Mutating a minibinder against a ferredoxin subunit

The target is the non-heme iron oxygenase ferredoxin subunit from Betaproteobacteria.

Target sequence: MNTNWTDLMPLTDSFEGEVVRVELANKNLAIYQINGKVYCTDNQCTHGNALLSDGVIDGYEIECPFHQGRFDIRDGRVMCDPAEKALKSYPILIKEDRIWVDLN

Starting binder: QPSYELLRVRFRDLLIVARLSEPLSAEQARRARRNLRRRLAASGARRLTPEEARALVEAALREAGLPDARVEDISVRPHSGTFIVR

This is the structural model for those sequences.
């Protein structure tokens, strides 16, 4: 098992019901906080050139701002048309008041 | 039971923080934030005056079933919605 945790951001900069963009050298991630728990997916909508951090959170779903495709934030699965390809989701670790992600 | 006197939403390059006339339950706060984000997305605005932001927040509160809630104070400031990791 290969587990390399990447330090992303302070936990205190993530708010309940919010989605924010985290930009790495070669990845663009969306960080969500829902019911006190933090989740992470790719930020690029799989249907088009839109960022999920510009979308609308509804329960555990994120709605893409361009074509209103919806994905489950917890695992990235497609919830409704026009989306057809799931988002990649990533494990999160909260350590020392910071959000860490496993990108593998 | 947690209650919220502040409604805080980060959207694109904006951070909106509204102090409310009454505390919200966790569920009310969730609905209000969702409604506000939807209105922000629909508006297309990249910048807002405090008066414009107040109007959007109060509309979001009405949709959440809180028509009597008032915004007592509001802050709208530029904020990077992006965290950059090297």

Nothing here is measured; all structures and outcomes are predicted.

The first variant is p.Ala26Lys + p.Arg77Val + p.Ile84Leu. Binder Ala26 (helix) and Arg77 (strand) have no stable target contacts, and loop residue Ile84 grazes target Glu23. Modelling suggests better binding. Lys26 hydrogen-bonds to target Asn35, Leu84 packs against Glu23, and Val77 stays out of contact. No single mutation can be credited, and together they become the working design.

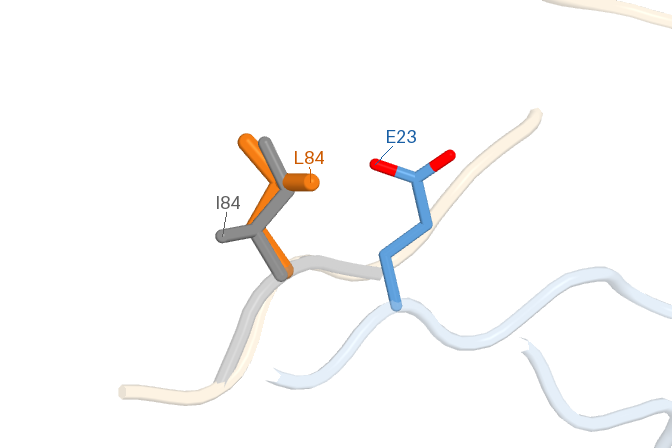
Close-up of p.Ile84Leu with target Glu23, showing the old side chain in gray, the new in orange and target residues in blue. These views use one predicted model apiece and draw its polar contacts as dashes; only those that persist from model to model count as bonds in the text.

Consider p.Arg10Leu. This strand arginine makes a salt bridge and hydrogen bond with target Asp13, lies against Phe15 and Val20, and hydrogen-bonds through its backbone to Glu18. Relative to the working design, predicted affinity is greatly lowered. No reliable pose emerges, perhaps because leucine cannot supply the polar side-chain bonds. Arg10 stays.

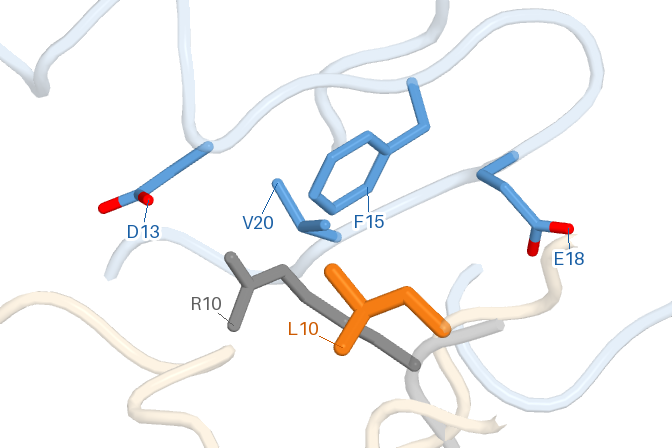
Position 10 in p.Arg10Leu, with target Asp13, Phe15, Glu18 and Val20.

Near the binder's C-terminus, p.Val85Arg replaces a valine that rests on target Leu8 and Leu24 and pairs backbones with Glu23. Here the mutation lowers predicted affinity. The pose is uncertain, so the cause is unclear, and the variant is set aside.

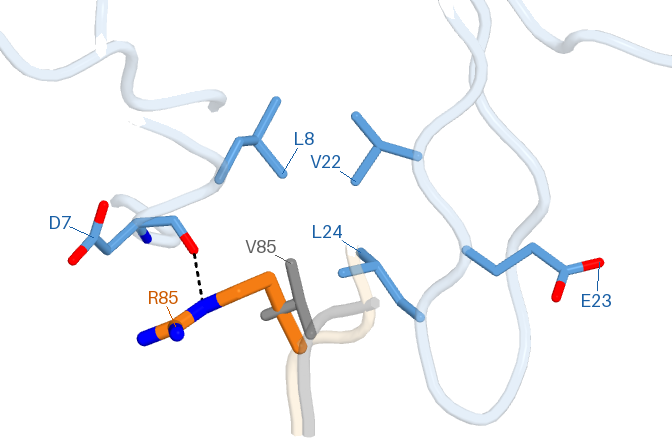
Close-up of p.Val85Arg with target Leu8, Glu23 and Leu24.

Next door, p.Leu84Lys changes the residue lying against target Glu23. The modelled interaction is essentially unaffected. Lysine packs there too, without forming a salt bridge, so either side chain seems to serve. Leu84 stays.

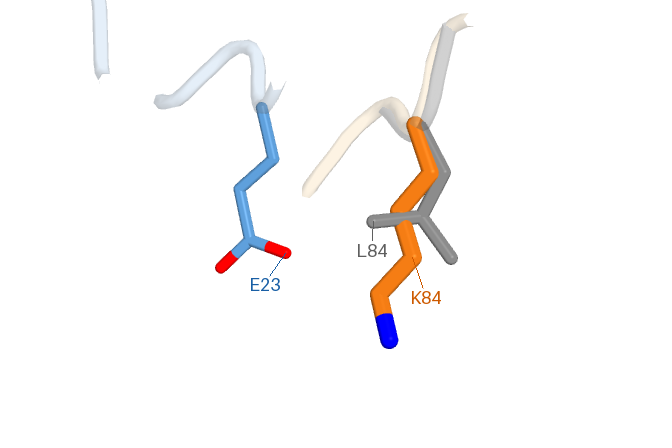
Position 84 in p.Leu84Lys, with target Glu23.

In the helix, p.Arg37Lys alters a residue that hydrogen-bonds to the backbone of target Ser53 and Gly55. Predicted binding after the mutation is stronger. Lysine keeps those bonds and adds a salt bridge to target Glu18, although binder Arg38 loses its bridge to target Glu63. The compact ammonium group may fit better between the carbonyls and the acid. Lys37 joins the working design.

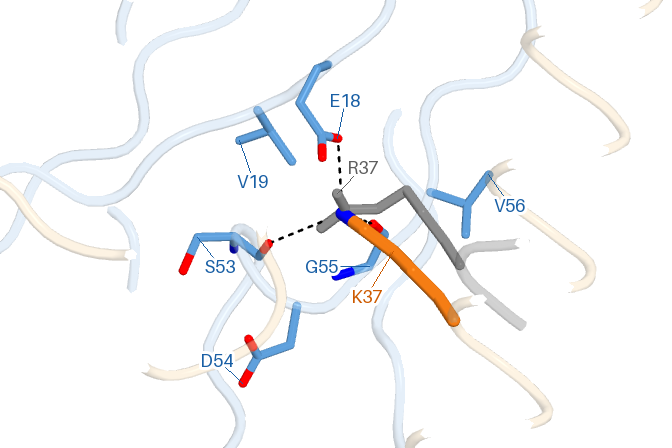
Close-up of p.Arg37Lys with target Glu18, Ser53 and Gly55.

The mutation p.Gly81Ser adds a side chain where the binder's C-terminal loop brushes target Val20 and Arg21. Modelling suggests much poorer binding. Serine makes the same faint contacts, and binder Lys37 loses its bond to target Ser53. This explains little, though the loop may need glycine's backbone freedom. Gly81 stays.

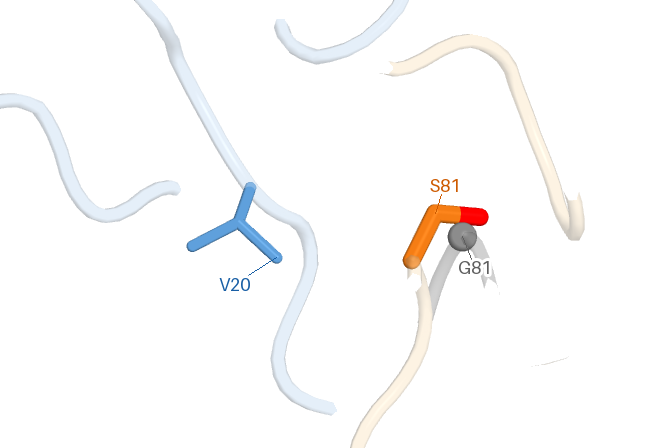
Position 81 in p.Gly81Ser, with target Val20.

Now take p.Arg33Gln. This helix arginine hydrogen-bonds to the backbone of target Glu16 and leans on Glu18. Expected affinity is lowered. Glutamine only skims target Gly17, and binder Lys37 loses its bridge to Glu18. A shorter, neutral side chain probably suits this acidic stretch less well, and Arg33 is retained.

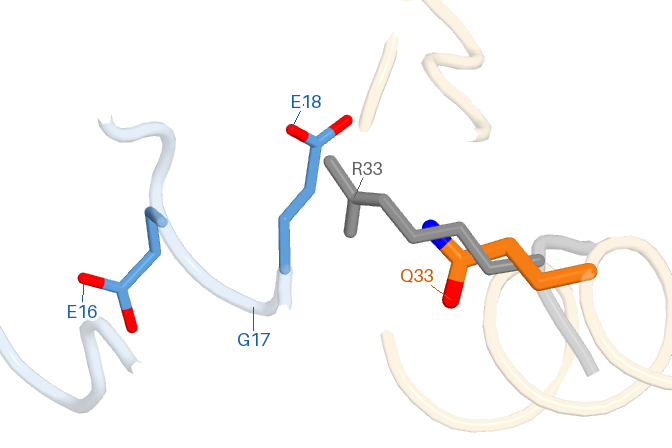
Close-up of p.Arg33Gln with target Glu16, Gly17 and Glu18.

With p.Phe83His, the change falls on a loop residue that sits against target Met9, Asp13, Val20 and Val22 and pairs backbones with Arg21 and Glu23. It sharply lowers predicted affinity. Histidine preserves the backbone pairing but loses Val20. A smaller, more polar ring is likely a poor match for this mostly hydrophobic patch. Phe83 stays.

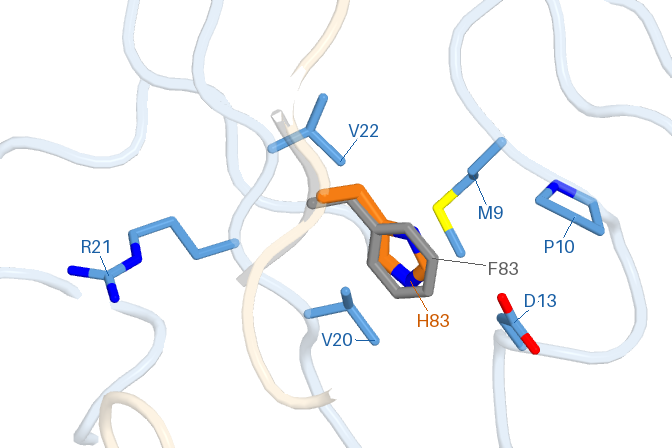
Position 83 in p.Phe83His, with target Met9, Asp13, Val20 and Val22.

The mutation p.Val85Arg returns, now with Lys37 in the binder. Val85 again touches target Leu8, Leu24 and the Glu23 backbone. The computed interaction benefits. Arg85 has no lasting target contact, but the interface rearranges. Binder Arg12, Asp13 and His79 engage target Arg21, while binder Thr82 and Phe83 let go of it. The gain may come from this shifted pose, though the contacts do not explain why the two attempts differ. Arg85 is carried forward.

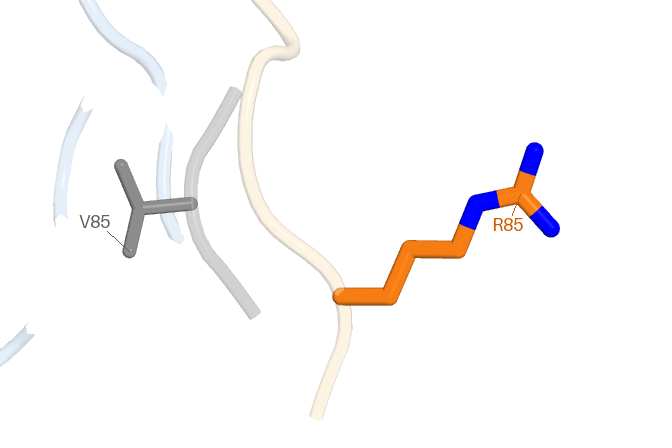
Close-up of p.Val85Arg with the old binder laid onto the new pose, and no target residue near enough to draw.

On this background, p.Arg10Leu is tried again. Arg10 hydrogen-bonds to the backbone of target Asp13 and packs against Phe15, Glu18 and Val20. Predicted binding afterwards is far weaker. Leucine keeps the packing and its backbone bond to Glu18 but cannot bond to Asp13, and binder Arg12 loses its bonds to target Arg21 and Asp54. Both attempts suggest that arginine's polar tip matters, so it remains.

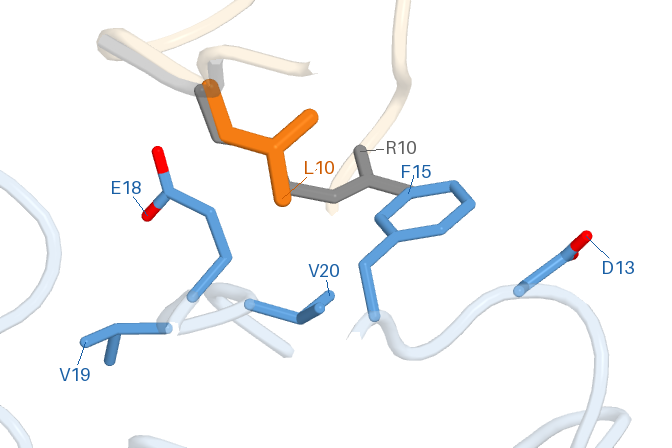
Position 10 in p.Arg10Leu, with target Asp13, Phe15, Glu18 and Val20.

In the C-terminal loop, p.His79Asp replaces a histidine that lies on target Val20 and hydrogen-bonds to the Arg21 backbone. The calculation suggests much poorer binding. Aspartate hardly reaches Arg21, and binder Phe83 slips off target Met9. Losing histidine's packing and hydrogen bond probably unsettles the loop. His79 stays.

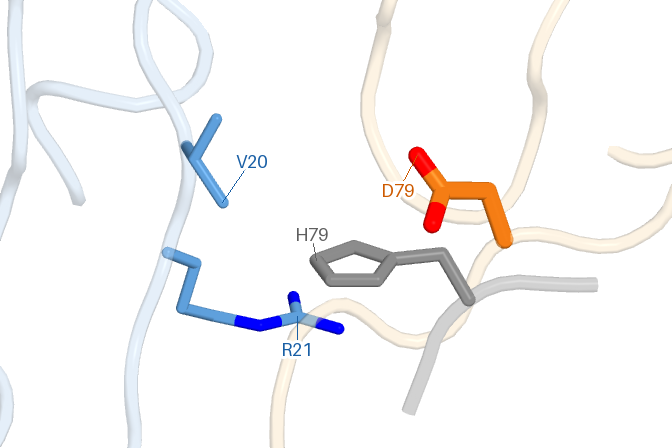
Close-up of p.His79Asp with target Val20 and Arg21.

Consider p.Asp13Tyr, at the binder loop residue that forms a salt bridge with target Arg21. Predicted affinity is greatly lowered. Tyrosine finds no stable partner, and neighbouring Arg12 loses its bonds to target Arg21 and Asp54. The charge pair likely holds this loop in place, and the binder keeps Asp13.

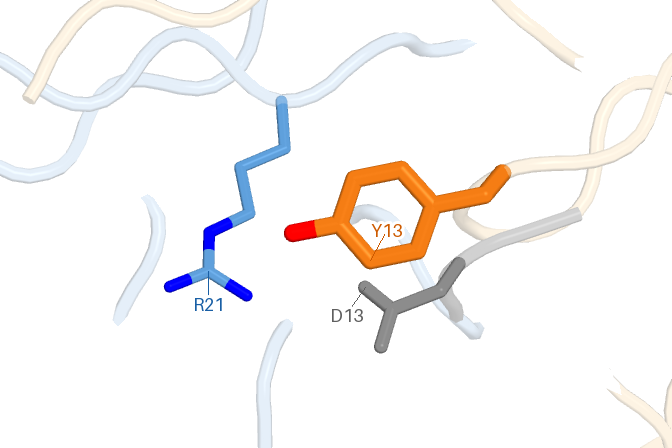
Position 13 in p.Asp13Tyr, with target Arg21.

The mutation p.His79Tyr revisits the histidine on target Val20 and Arg21. It lowers modelled affinity by a wide margin. Tyrosine packs against target Asp13 and Val20 but makes no bond to Arg21, and binder Phe83 loses Val20. Both replacements give up the hydrogen bond to Arg21, suggesting that a ring alone is not enough. His79 is retained.

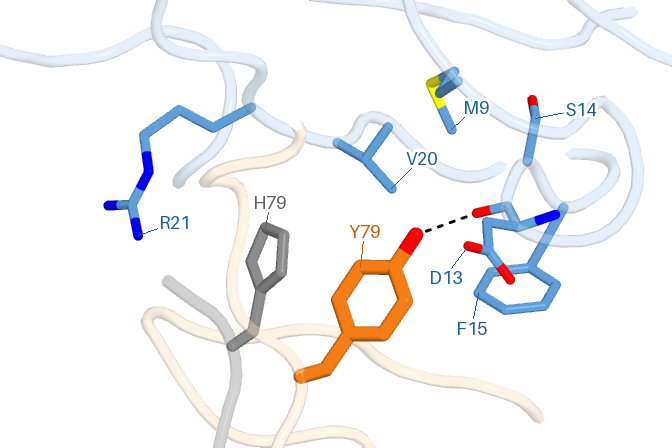
Close-up of p.His79Tyr with target Asp13, Val20 and Arg21.

Next is p.Phe83Pro, where the phenylalanine now covers target Met9, Pro10, Asp13, Val20 and Val22. The predicted interaction suffers badly. Proline makes no persistent contact, and binder Lys26 loses its hold on target Glu16 and Asn35. Like the histidine variant, this points to a need for a large hydrophobic side chain. Phe83 stays.

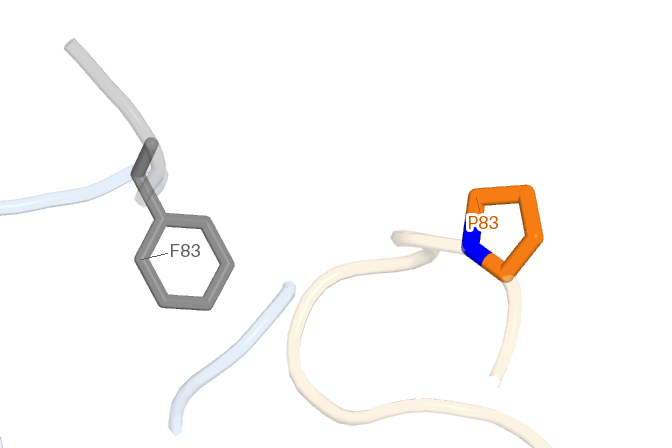
Close-up of p.Phe83Pro with the old binder laid onto the new pose, and no target residue near enough to draw.

Back in the helix, p.Arg30Gln changes a residue resting against target Asp58. Computed binding after the mutation is stronger. Glutamine packs on target Gly17 and hydrogen-bonds to the backbone of Gly17 and Ile57. Its amide can both donate and accept hydrogen bonds, which plausibly suits exposed backbone. Gln30 enters the working design.

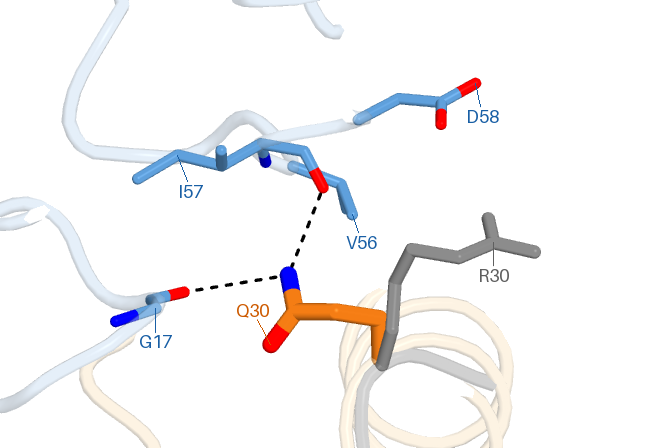
Position 30 in p.Arg30Gln, with target Gly17, Ile57 and Asp58.

Further along the helix, p.Ala41Ile enlarges a residue with no regular target contact. Modelling suggests better binding. Isoleucine reaches target Pro65, probably adding hydrophobic contact that alanine is too short to make. Binder Arg34 also shifts, losing a bridge to target Glu63 but moving away from the like charge of Arg70. Ile41 is kept.

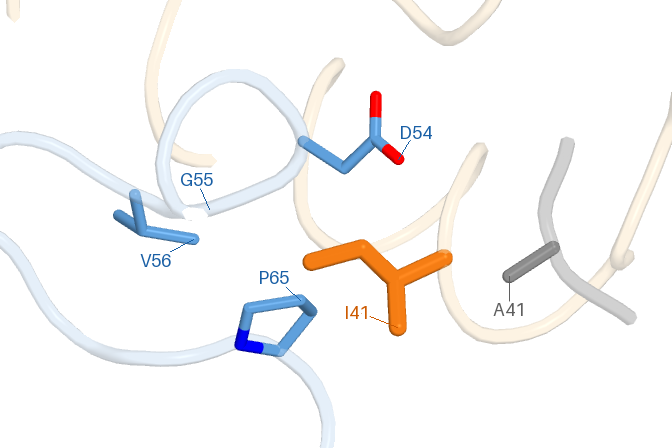
Close-up of p.Ala41Ile with target Val56 and Pro65.

The best design overall is p.Ala26Lys + p.Arg30Gln + p.Arg37Lys + p.Ala41Ile + p.Arg77Val + p.Ile84Leu + p.Val85Arg. It is predicted to bind far better than the starting binder, with a confidently modelled interface.

Final binder: QPSYELLRVRFRDLLIVARLSEPLSKEQAQRARRNLKRRLIASGARRLTPEEARALVEAALREAGLPDARVEDISVVPHSGTFLRR

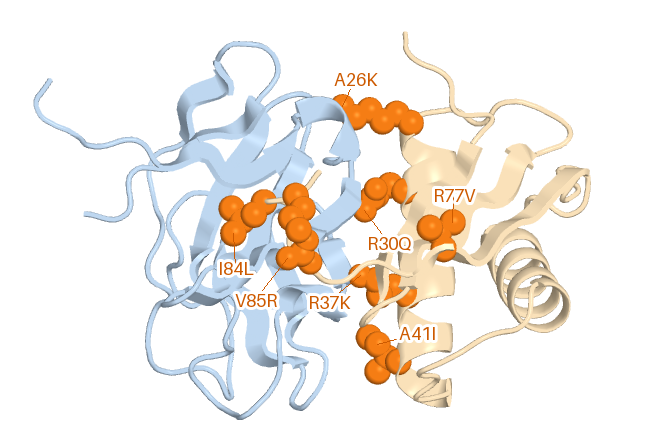
The final complex, with the target in pale blue, the binder in pale orange and side chains that differ from the start as orange spheres.

The predictions favor a binder that combines hydrophobic packing with well-placed polar bonds. Around the target strand from Val20 to Glu23, they favor a large hydrophobic ring at binder position 83, glycine at 81, histidine at 79, and an acid at 13 to pair with target Arg21. Position 10 does best as arginine, bonding to target Asp13 while lying against Phe15.

Along the binder helix, they favor positive side chains near target Glu16 and Glu18, namely Arg33 and Lys37. A neutral amide at 30 suits the target backbone at Gly17 and Ile57, and a larger hydrophobic residue at 41 suits target Pro65. Lys26 also contacts the target, but its contribution is never isolated. Position 84 accepts leucine or lysine, and the value of arginine at 85 appears to depend on context.

The changes to avoid, on these predictions, are removing the charge at binder position 10, 13 or 33, adding a side chain at 81, giving up the hydrogen bond from His79, and making position 83 smaller or more polar.